The target was the Coenzyme Q-binding protein COQ10 START domain-containing protein from a Chromatiales bacterium.

Target sequence: MIAGIVAFCPVQSAEIASLDVDYREGRVYISADILIAAPRADVFKALSDYDQFSELSERYVESRFVEPADGAPRIYTEVEGCILFFCRNVKRHARLELDEPERIVAIAEPENSDLEYGREEWLLKSVPAGTQLLYTHVMDPDFWVPPVIGIWAIRRVLSRDALSAAWRLEKMALRVDVGNTGSMEQAGER

Starting minibinder sequence: NRDRRDRLLDDLDEDSLRDFLEDLGFSDEQIEDIIQFFRRMRDQGASEEQLERFLDMVDELAEEQ

This is the structural model for those sequences.
């Protein structure tokens, strides 16, 4: 008996189950429930690699590790936010709290950030289809965010771009799983 | 709202914009937020095209309420 060999590329099936943006008492609240079709350990490694994090979205101007402090990893991120024609780069230095493979927390350092407060959390759960990501980000910007226009703008951008970002994360996670250096050309095409 | 927008675009100032926002049903707090953004646009010399996009955004905000 000769078994037919059919090579299939894995079906990429990242999904956004929910995405919410709210504004209360000067703070922006973002939450999302995301499905990534990749193993949790691989998703964690991809999501915690802040030197490559800007590949997830063109809105990341910069993302990198910086000098650790008090035994904790630290990062710098810079994200461009625009309302119509008015753009601002939001700069953040943050301390990471990593609980591999299930949780990543970034806590903004207000003296070195455009935030008076910032807590970004990724919670990762293994599920039959891959990994469920529960994302939250609470921000208190040190600059004025128009409560109506600003939240509408944030929600619009996130709703437009979230699936593409989830897809890119899924592909990054599958690259980590394979451990193949040839994947760089494939990633650059996305 | 298109006819009202076209008249507003021709004669846009804070008072006319405020009246427009009130008719769309925005709260006083929302109106002040939108007016403050409009001021920044005008202070930076916003073009007629940019003001039109601004009014498009306002209409979308009103529909989402």
């Amino acid at each position: 008996m000769i078994a037919g060999i059919v090579a299939f590329c894995p079906v990429q099936s990242a999904e956004i189950a929910s995405l919410d943006v709210d504004y209360r008492e000067g703070r922006v609240y973002i939450s999302a429930d995301i499905l990534i079709a990749a193993p949790r350990a691989d998703v964690f490694k991809a999501l915690s690699d802040y030197d490559q994090f800007s590949e997830l979205s063109e809105r990341y101007v910069e993302s990198r590790f910086v000098e650790p402090a008090d035994g904790a990893p630290r990062i710098y991120t810079e994200v461009e936010g625009c309302i119509l024609f008015f753009c601002r780069n939001v700069k953040r230095h943050a301390r990471l709290e990593l609980d591999e493979p299930e949780r990543i927390v970034a806590i903004a350092e207000p003296e070195n950030s455009d935030l008076e407060y910032g807590r970004e959390e990724w919670l990762l759960k293994s599920v039959p289809a891959g990994t469920q990501l529960l994302y939250t980000h609470v921000m208190d910007p040190d600059f004025w965010v128009p409560p109506v226009i600003g939240i509408w703008a944030i929600r619009r951008v996130l709703s437009r771009d979230a699936l593409s970002a989830a897809w890119r994360l899924e592909k990054m996670a599958l690259r980590v799983d394979v451990g193949n250096t040839g994947s760089m050309e494939q990633a650059g095409e996305r | 709202n298109r006819d009202r927008r076209d008249r507003l675009l021709d004669d846009l100032d804070e008072d006319s914009l405020r009246d427009f926002l009130e008719d769309l049903g925005f709260s006083d707090e929302q109106i002040e937020d939108i007016i403050q953004f409009f001021r920044r646009m005008r202070d930076q010399g916003a073009s007629e095209e940019q003001l039109e996009r601004f009014l498009d955004m306002v209409d979308e905000l009103a529909e989402e309420q």

Every structure and every effect on binding described here is a computed estimate, and none was measured.

In step 1, M41F+F54Y+E60W was predicted to diminish binding. Binder residues M41 on helix 3 and F54 on helix 4 had rested against the target's loop residues F86 and L84, respectively, while E60 formed a salt bridge with target R156. The variant could not be placed reliably. Added bulk, a hydroxyl near a leucine and the lost charge pair were all possible causes.

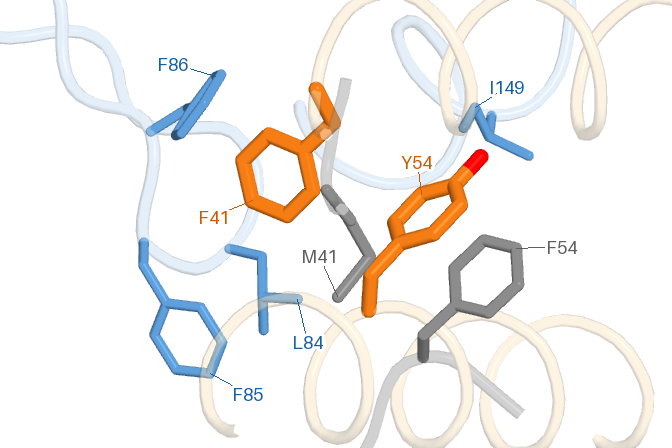
M41F and F54Y near target L84, F85, F86 and I149, with old side chains in gray, new ones in orange and target residues in blue. The close-ups each come from a single predicted structure, whose polar contacts are dashed; some don't hold up in repeat predictions, and the text doesn't count them.

Step 2, R40L+E60P+E64R, came out behind in the prediction. Originally, binder R40 lay against target W144, and E64 hydrogen-bonded to target W152. No dependable pose emerged to show the new contacts. Proline at 60 removed the charge that paired with target R156 and may also have distorted helix 4.

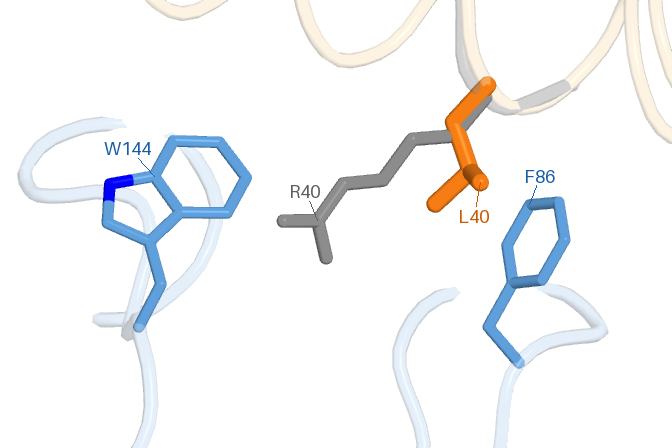
R40L near target F86 and W144, with the variant overlaid on the earlier design's pose.

With I34V+F54Q in step 3, the modelled interface deteriorated. Binder I34 and F54 had made nonpolar contacts with target I149 and L84, respectively. The variant's placement was uncertain, but shortening one side chain and making the other polar plausibly left this hydrophobic surface less well covered.

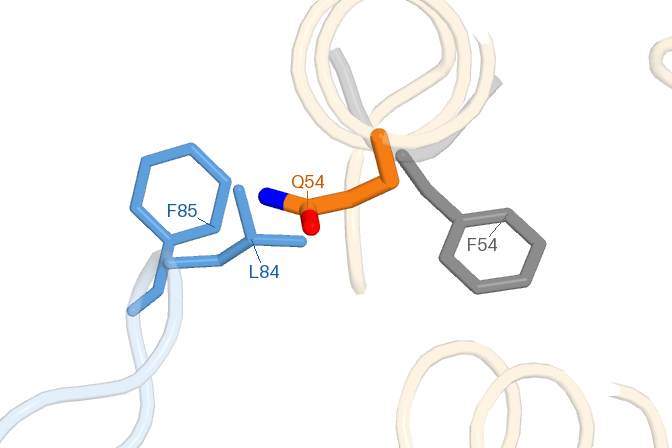
F54Q near target L84 and F85, with the variant overlaid on the earlier design's pose.

The step 4 variant, Q30V+L61G, was predicted to bind more weakly. Binder Q30 had touched target V148, and L61 had leaned on target W152. No trustworthy arrangement was found for the variant. Glycine offers no side chain to a tryptophan ring and tends to loosen helices, making it the likelier culprit.

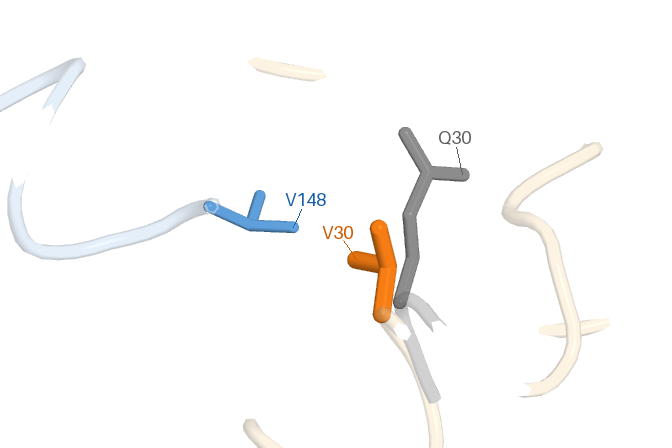
Q30V beside target V148, with the variant overlaid on the earlier design's pose.

In step 5, D33I+R53A was predicted to be tolerated, with no clear gain. Binder D33 had sat against target P146, P147 and V148 and hydrogen-bonded to the backbone of V148 and I149. Isoleucine kept the packing without those bonds, perhaps compensating with its nonpolar surface. On helix 4, R53 had only grazed target L84 and F85, whereas alanine settled against F85. The starting design remained the incumbent, the design that each new variant had to beat.

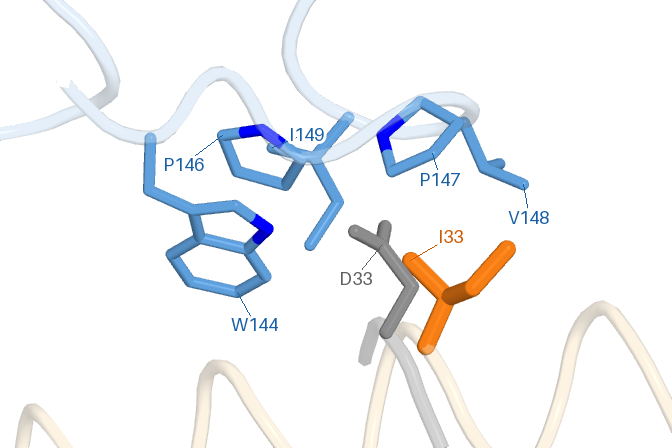
D33I beside target W144 and P146 through I149.

F37A+Q50I+E60W, in step 6, was predicted to be damaging. Binder F37 had reached target I83, L84, F86 and I149, and Q50 had met target F85. The new contacts could not be established. Alanine presumably left a gap where the ring had sat, although the salt bridge from position 60 was sacrificed too.

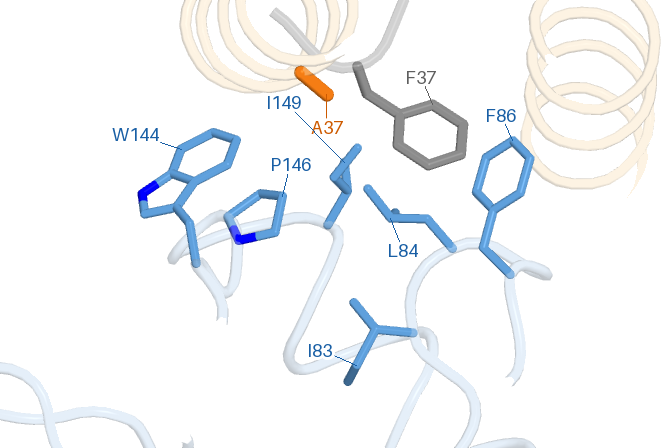
F37A among target I83, L84, F86, W144, P146 and I149.

Step 7, M57L+E64L, left predicted binding about the same and was not kept. Leucine at binder position 57 met target L84, I149 and W152 just as methionine had, consistent with their similar size and hydrophobicity. Leucine at 64 merely brushed target W152, suggesting that the glutamate's hydrogen bond had contributed little.

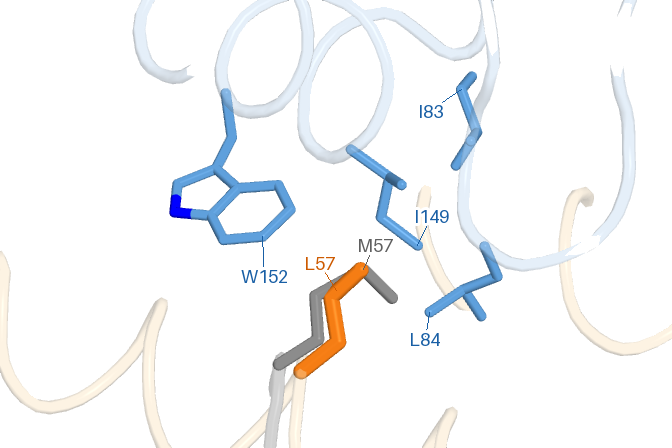
M57L among target I83, L84, I149 and W152.

In step 8, Q30R+D33N+Q36D came out level with the incumbent in the prediction and was set aside. Binder R30 still touched target V148. N33 stayed against target P147 and V148 but lost P146 and the backbone hydrogen bonds, while D36 gave up the glutamine's contact with target W144. These polar residues of helix 3 appeared to have some latitude.

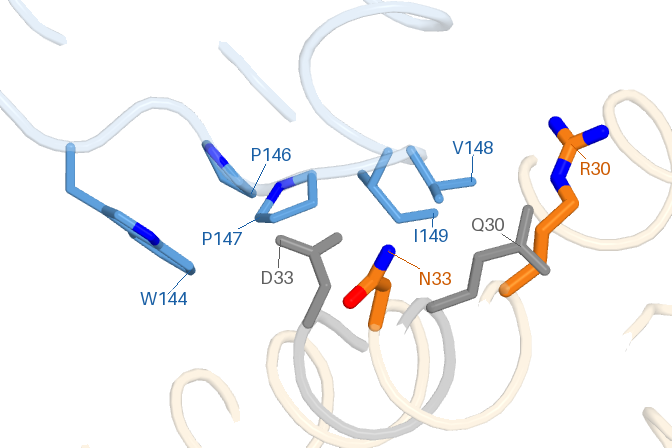
D33N and Q30R beside target W144 and P146 through I149.

The modelled interface deteriorated in step 9 with Q36L+F37G+R40M. Binder Q36 and R40 had both lain against target W144, next to the hydrophobic patch covered by F37. The variant had no reliable docking position. As in step 6, loss of the phenylalanine ring was a plausible cause, though again it was not tested alone.

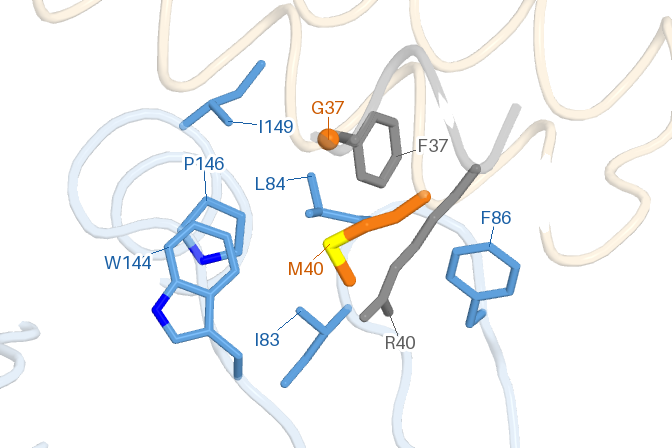
F37G and R40M near target I83, L84, F86, W144, P146 and I149.

Step 10, M41V+R53A, was predicted to boost binding. Binder M41 had contacted target F86, and valine reached both F85 and F86. Alanine at 53 only skimmed target L84, a contact as marginal as the arginine's. A compact, less flexible side chain at 41 may have suited the aromatic pair better. R53A had brought no gain alongside D33I, which pointed toward the valine without proving its role. Both edits entered the new incumbent.

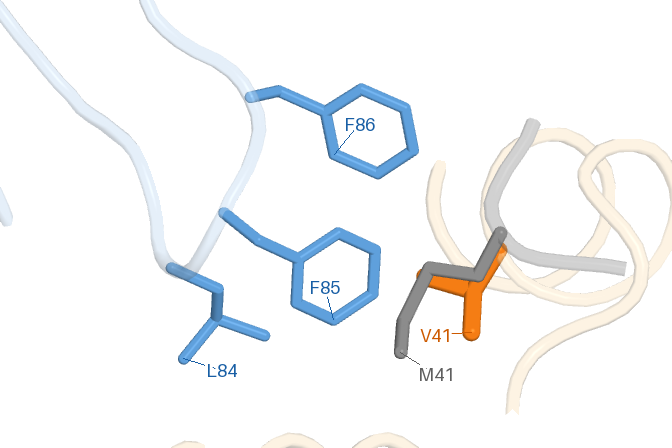
M41V beside target L84, F85 and F86.

In step 11, Q50E+M57L+E64L came out behind in the prediction. Binder E50 still met target F85, L57 kept the methionine's partners, and L64 lay against target W152 in place of a hydrogen bond. The contacts did not explain the decline. Because the two leucines had been neutral in step 7, a negative charge beside the F85 ring was suspect, although the background had changed since then.

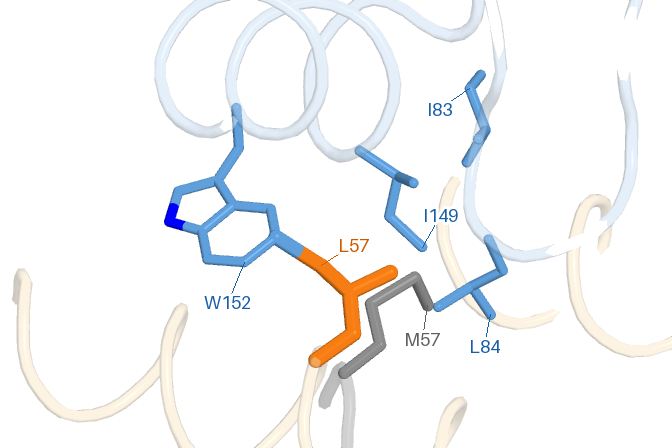
M57L near target I83, L84, I149 and W152.

Q30V+D33I, in step 12, was predicted to be advantageous. Valine at binder position 30 preserved the contact with target V148. Isoleucine at 33 rested on target P147, giving up the aspartate's contacts with P146 and V148 and its backbone hydrogen bonds. Elsewhere, binder I34 drew away from target I149, and E60 took over from E64 in hydrogen-bonding to target W152. Nonpolar side chains may have matched this proline- and valine-containing loop better, though D33I had shown no benefit in step 5 and neither edit was isolated. Both were carried forward.

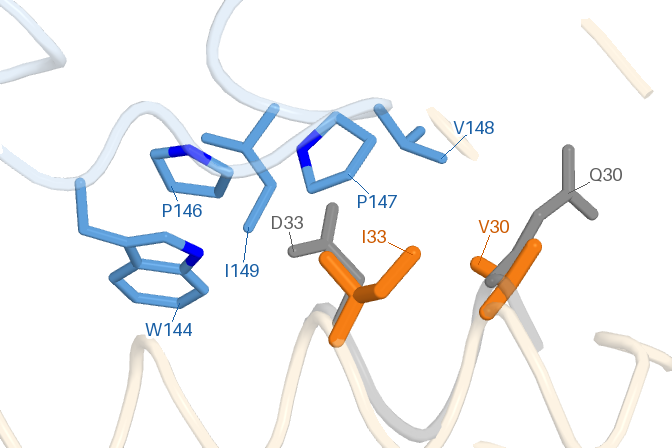
D33I and Q30V beside target W144 and P146 through I149.

The step 13 variant, V41A+Q50I+E60Q, was predicted to bind much more weakly, and its position on the target was unresolved. In the incumbent, binder V41 and Q50 had covered the target's F85 and F86 between them, while E60 had lain along target W152, hydrogen-bonded to it and paired with R156. Glutamine can hydrogen-bond but cannot form a salt bridge, and alanine offers less nonpolar surface than valine. Either loss, or the isoleucine at 50, could have contributed.

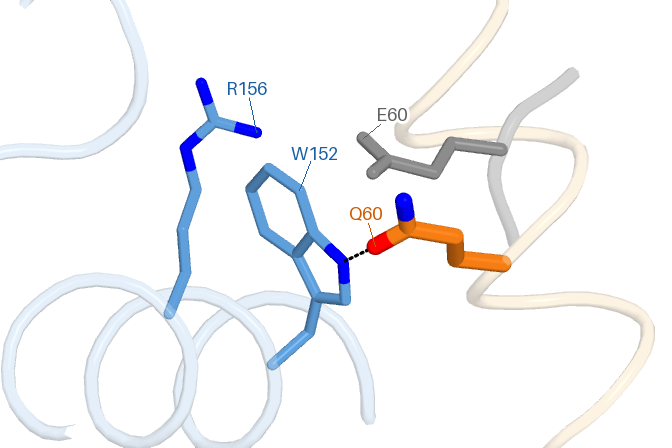
E60Q beside target W152 and R156.

With F20Y+I34F+L61I in step 14, the modelled interface improved. Binder I34 had been almost out of reach of target I149, and the larger phenylalanine closed the gap. Isoleucine at 61 retained the leucine's contact with target W152 and added V148 and I149. Position 20, on helix 2, made no lasting target contact with either side chain. Fuller packing around I149 was the likely benefit, and all three edits joined the incumbent.

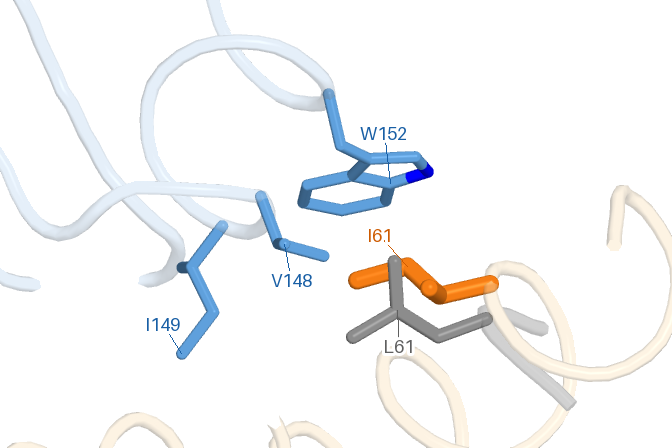
L61I beside target V148, I149 and W152.

In step 15, D28P+Q44A made no appreciable difference to predicted binding, so the incumbent stood. Binder position 28, on helix 3, stayed clear of the target before and after. Alanine at 44 still touched target F86, suggesting that the glutamine's amide was dispensable there.

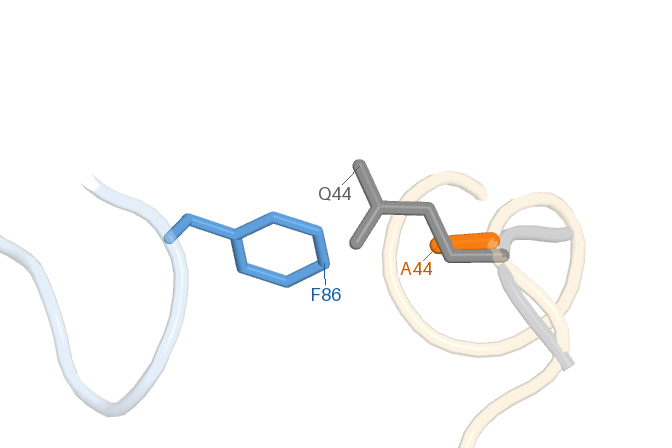
Q44A beside target F86.

Step 16, I33V+I61F+E64G, was predicted to diminish binding sharply. Valine at binder position 33 kept target P147 and I149 as partners. Phenylalanine at 61 held target I149 and W152 but lost V148, and glycine at 64 abandoned an already faint contact with W152. Other binder residues shifted too: V30 left target V148, M57 left I149, and E60 lost its hydrogen bond to W152 while pressing closer to R156. The bulky ring may have pushed the surfaces out of register, or the glycine may have frayed the end of helix 4.

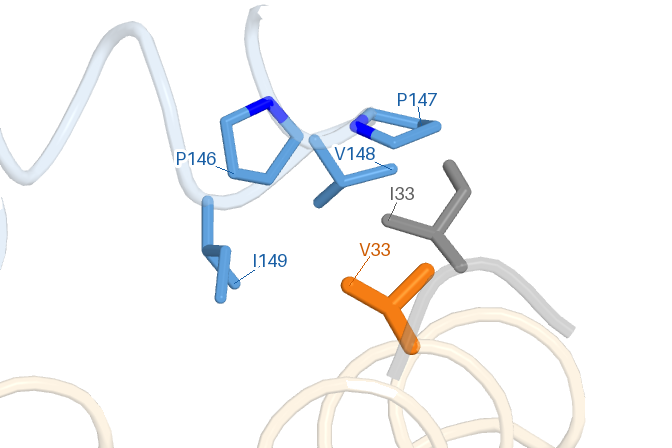
I33V beside target P146, P147, V148 and I149.

The best design overall came from step 14 and carried F20Y+Q30V+D33I+I34F+M41V+R53A+L61I. Its interface was modelled with confidence, and it came out far ahead of the starting design in the prediction.

Final sequence: NRDRRDRLLDDLDEDSLRDYLEDLGFSDEVIEIFIQFFRRVRDQGASEEQLEAFLDMVDEIAEEQ

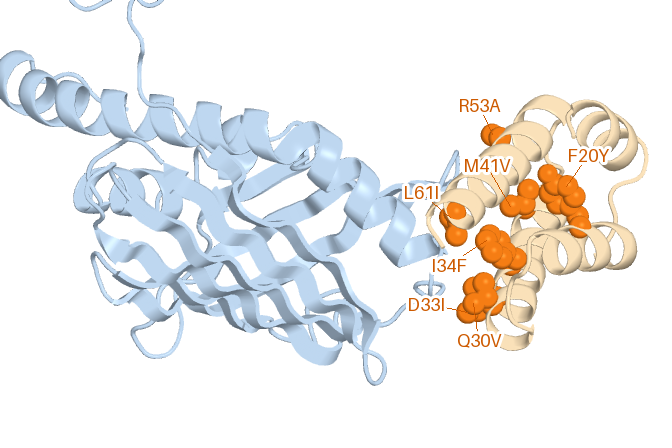
The whole final complex, with the target in pale blue, the binder in pale orange and side chains that differ from the start as orange spheres.

For this target, the predictions favored a largely hydrophobic face formed by binder helices 3 and 4, though every lesson came from edits made in groups. Phenylalanine at 37 covered target I83, F86, W144 and I149, with another at 54 against L84. Valine at 30, isoleucine at 33, phenylalanine at 34 and isoleucine at 61 suited the target's P147, V148 and I149, and methionine or perhaps leucine at 57 spanned L84, I149 and W152. Beside target F85 and F86, the favored binder residues were valine at 41, alanine at 53 and glutamine at 50. Binder Q36 and R40 flanked target W144, while positions 36, 44 and 64 accepted some substitution. The main polar feature to preserve was glutamate at 60, facing target W152 and R156, since every variant that replaced it fell behind. The predictions also argued against combinations that stripped the ring from 37, added polarity at 54, put glutamate or isoleucine at 50, or placed either a very small residue or an aromatic ring at 41 or 61.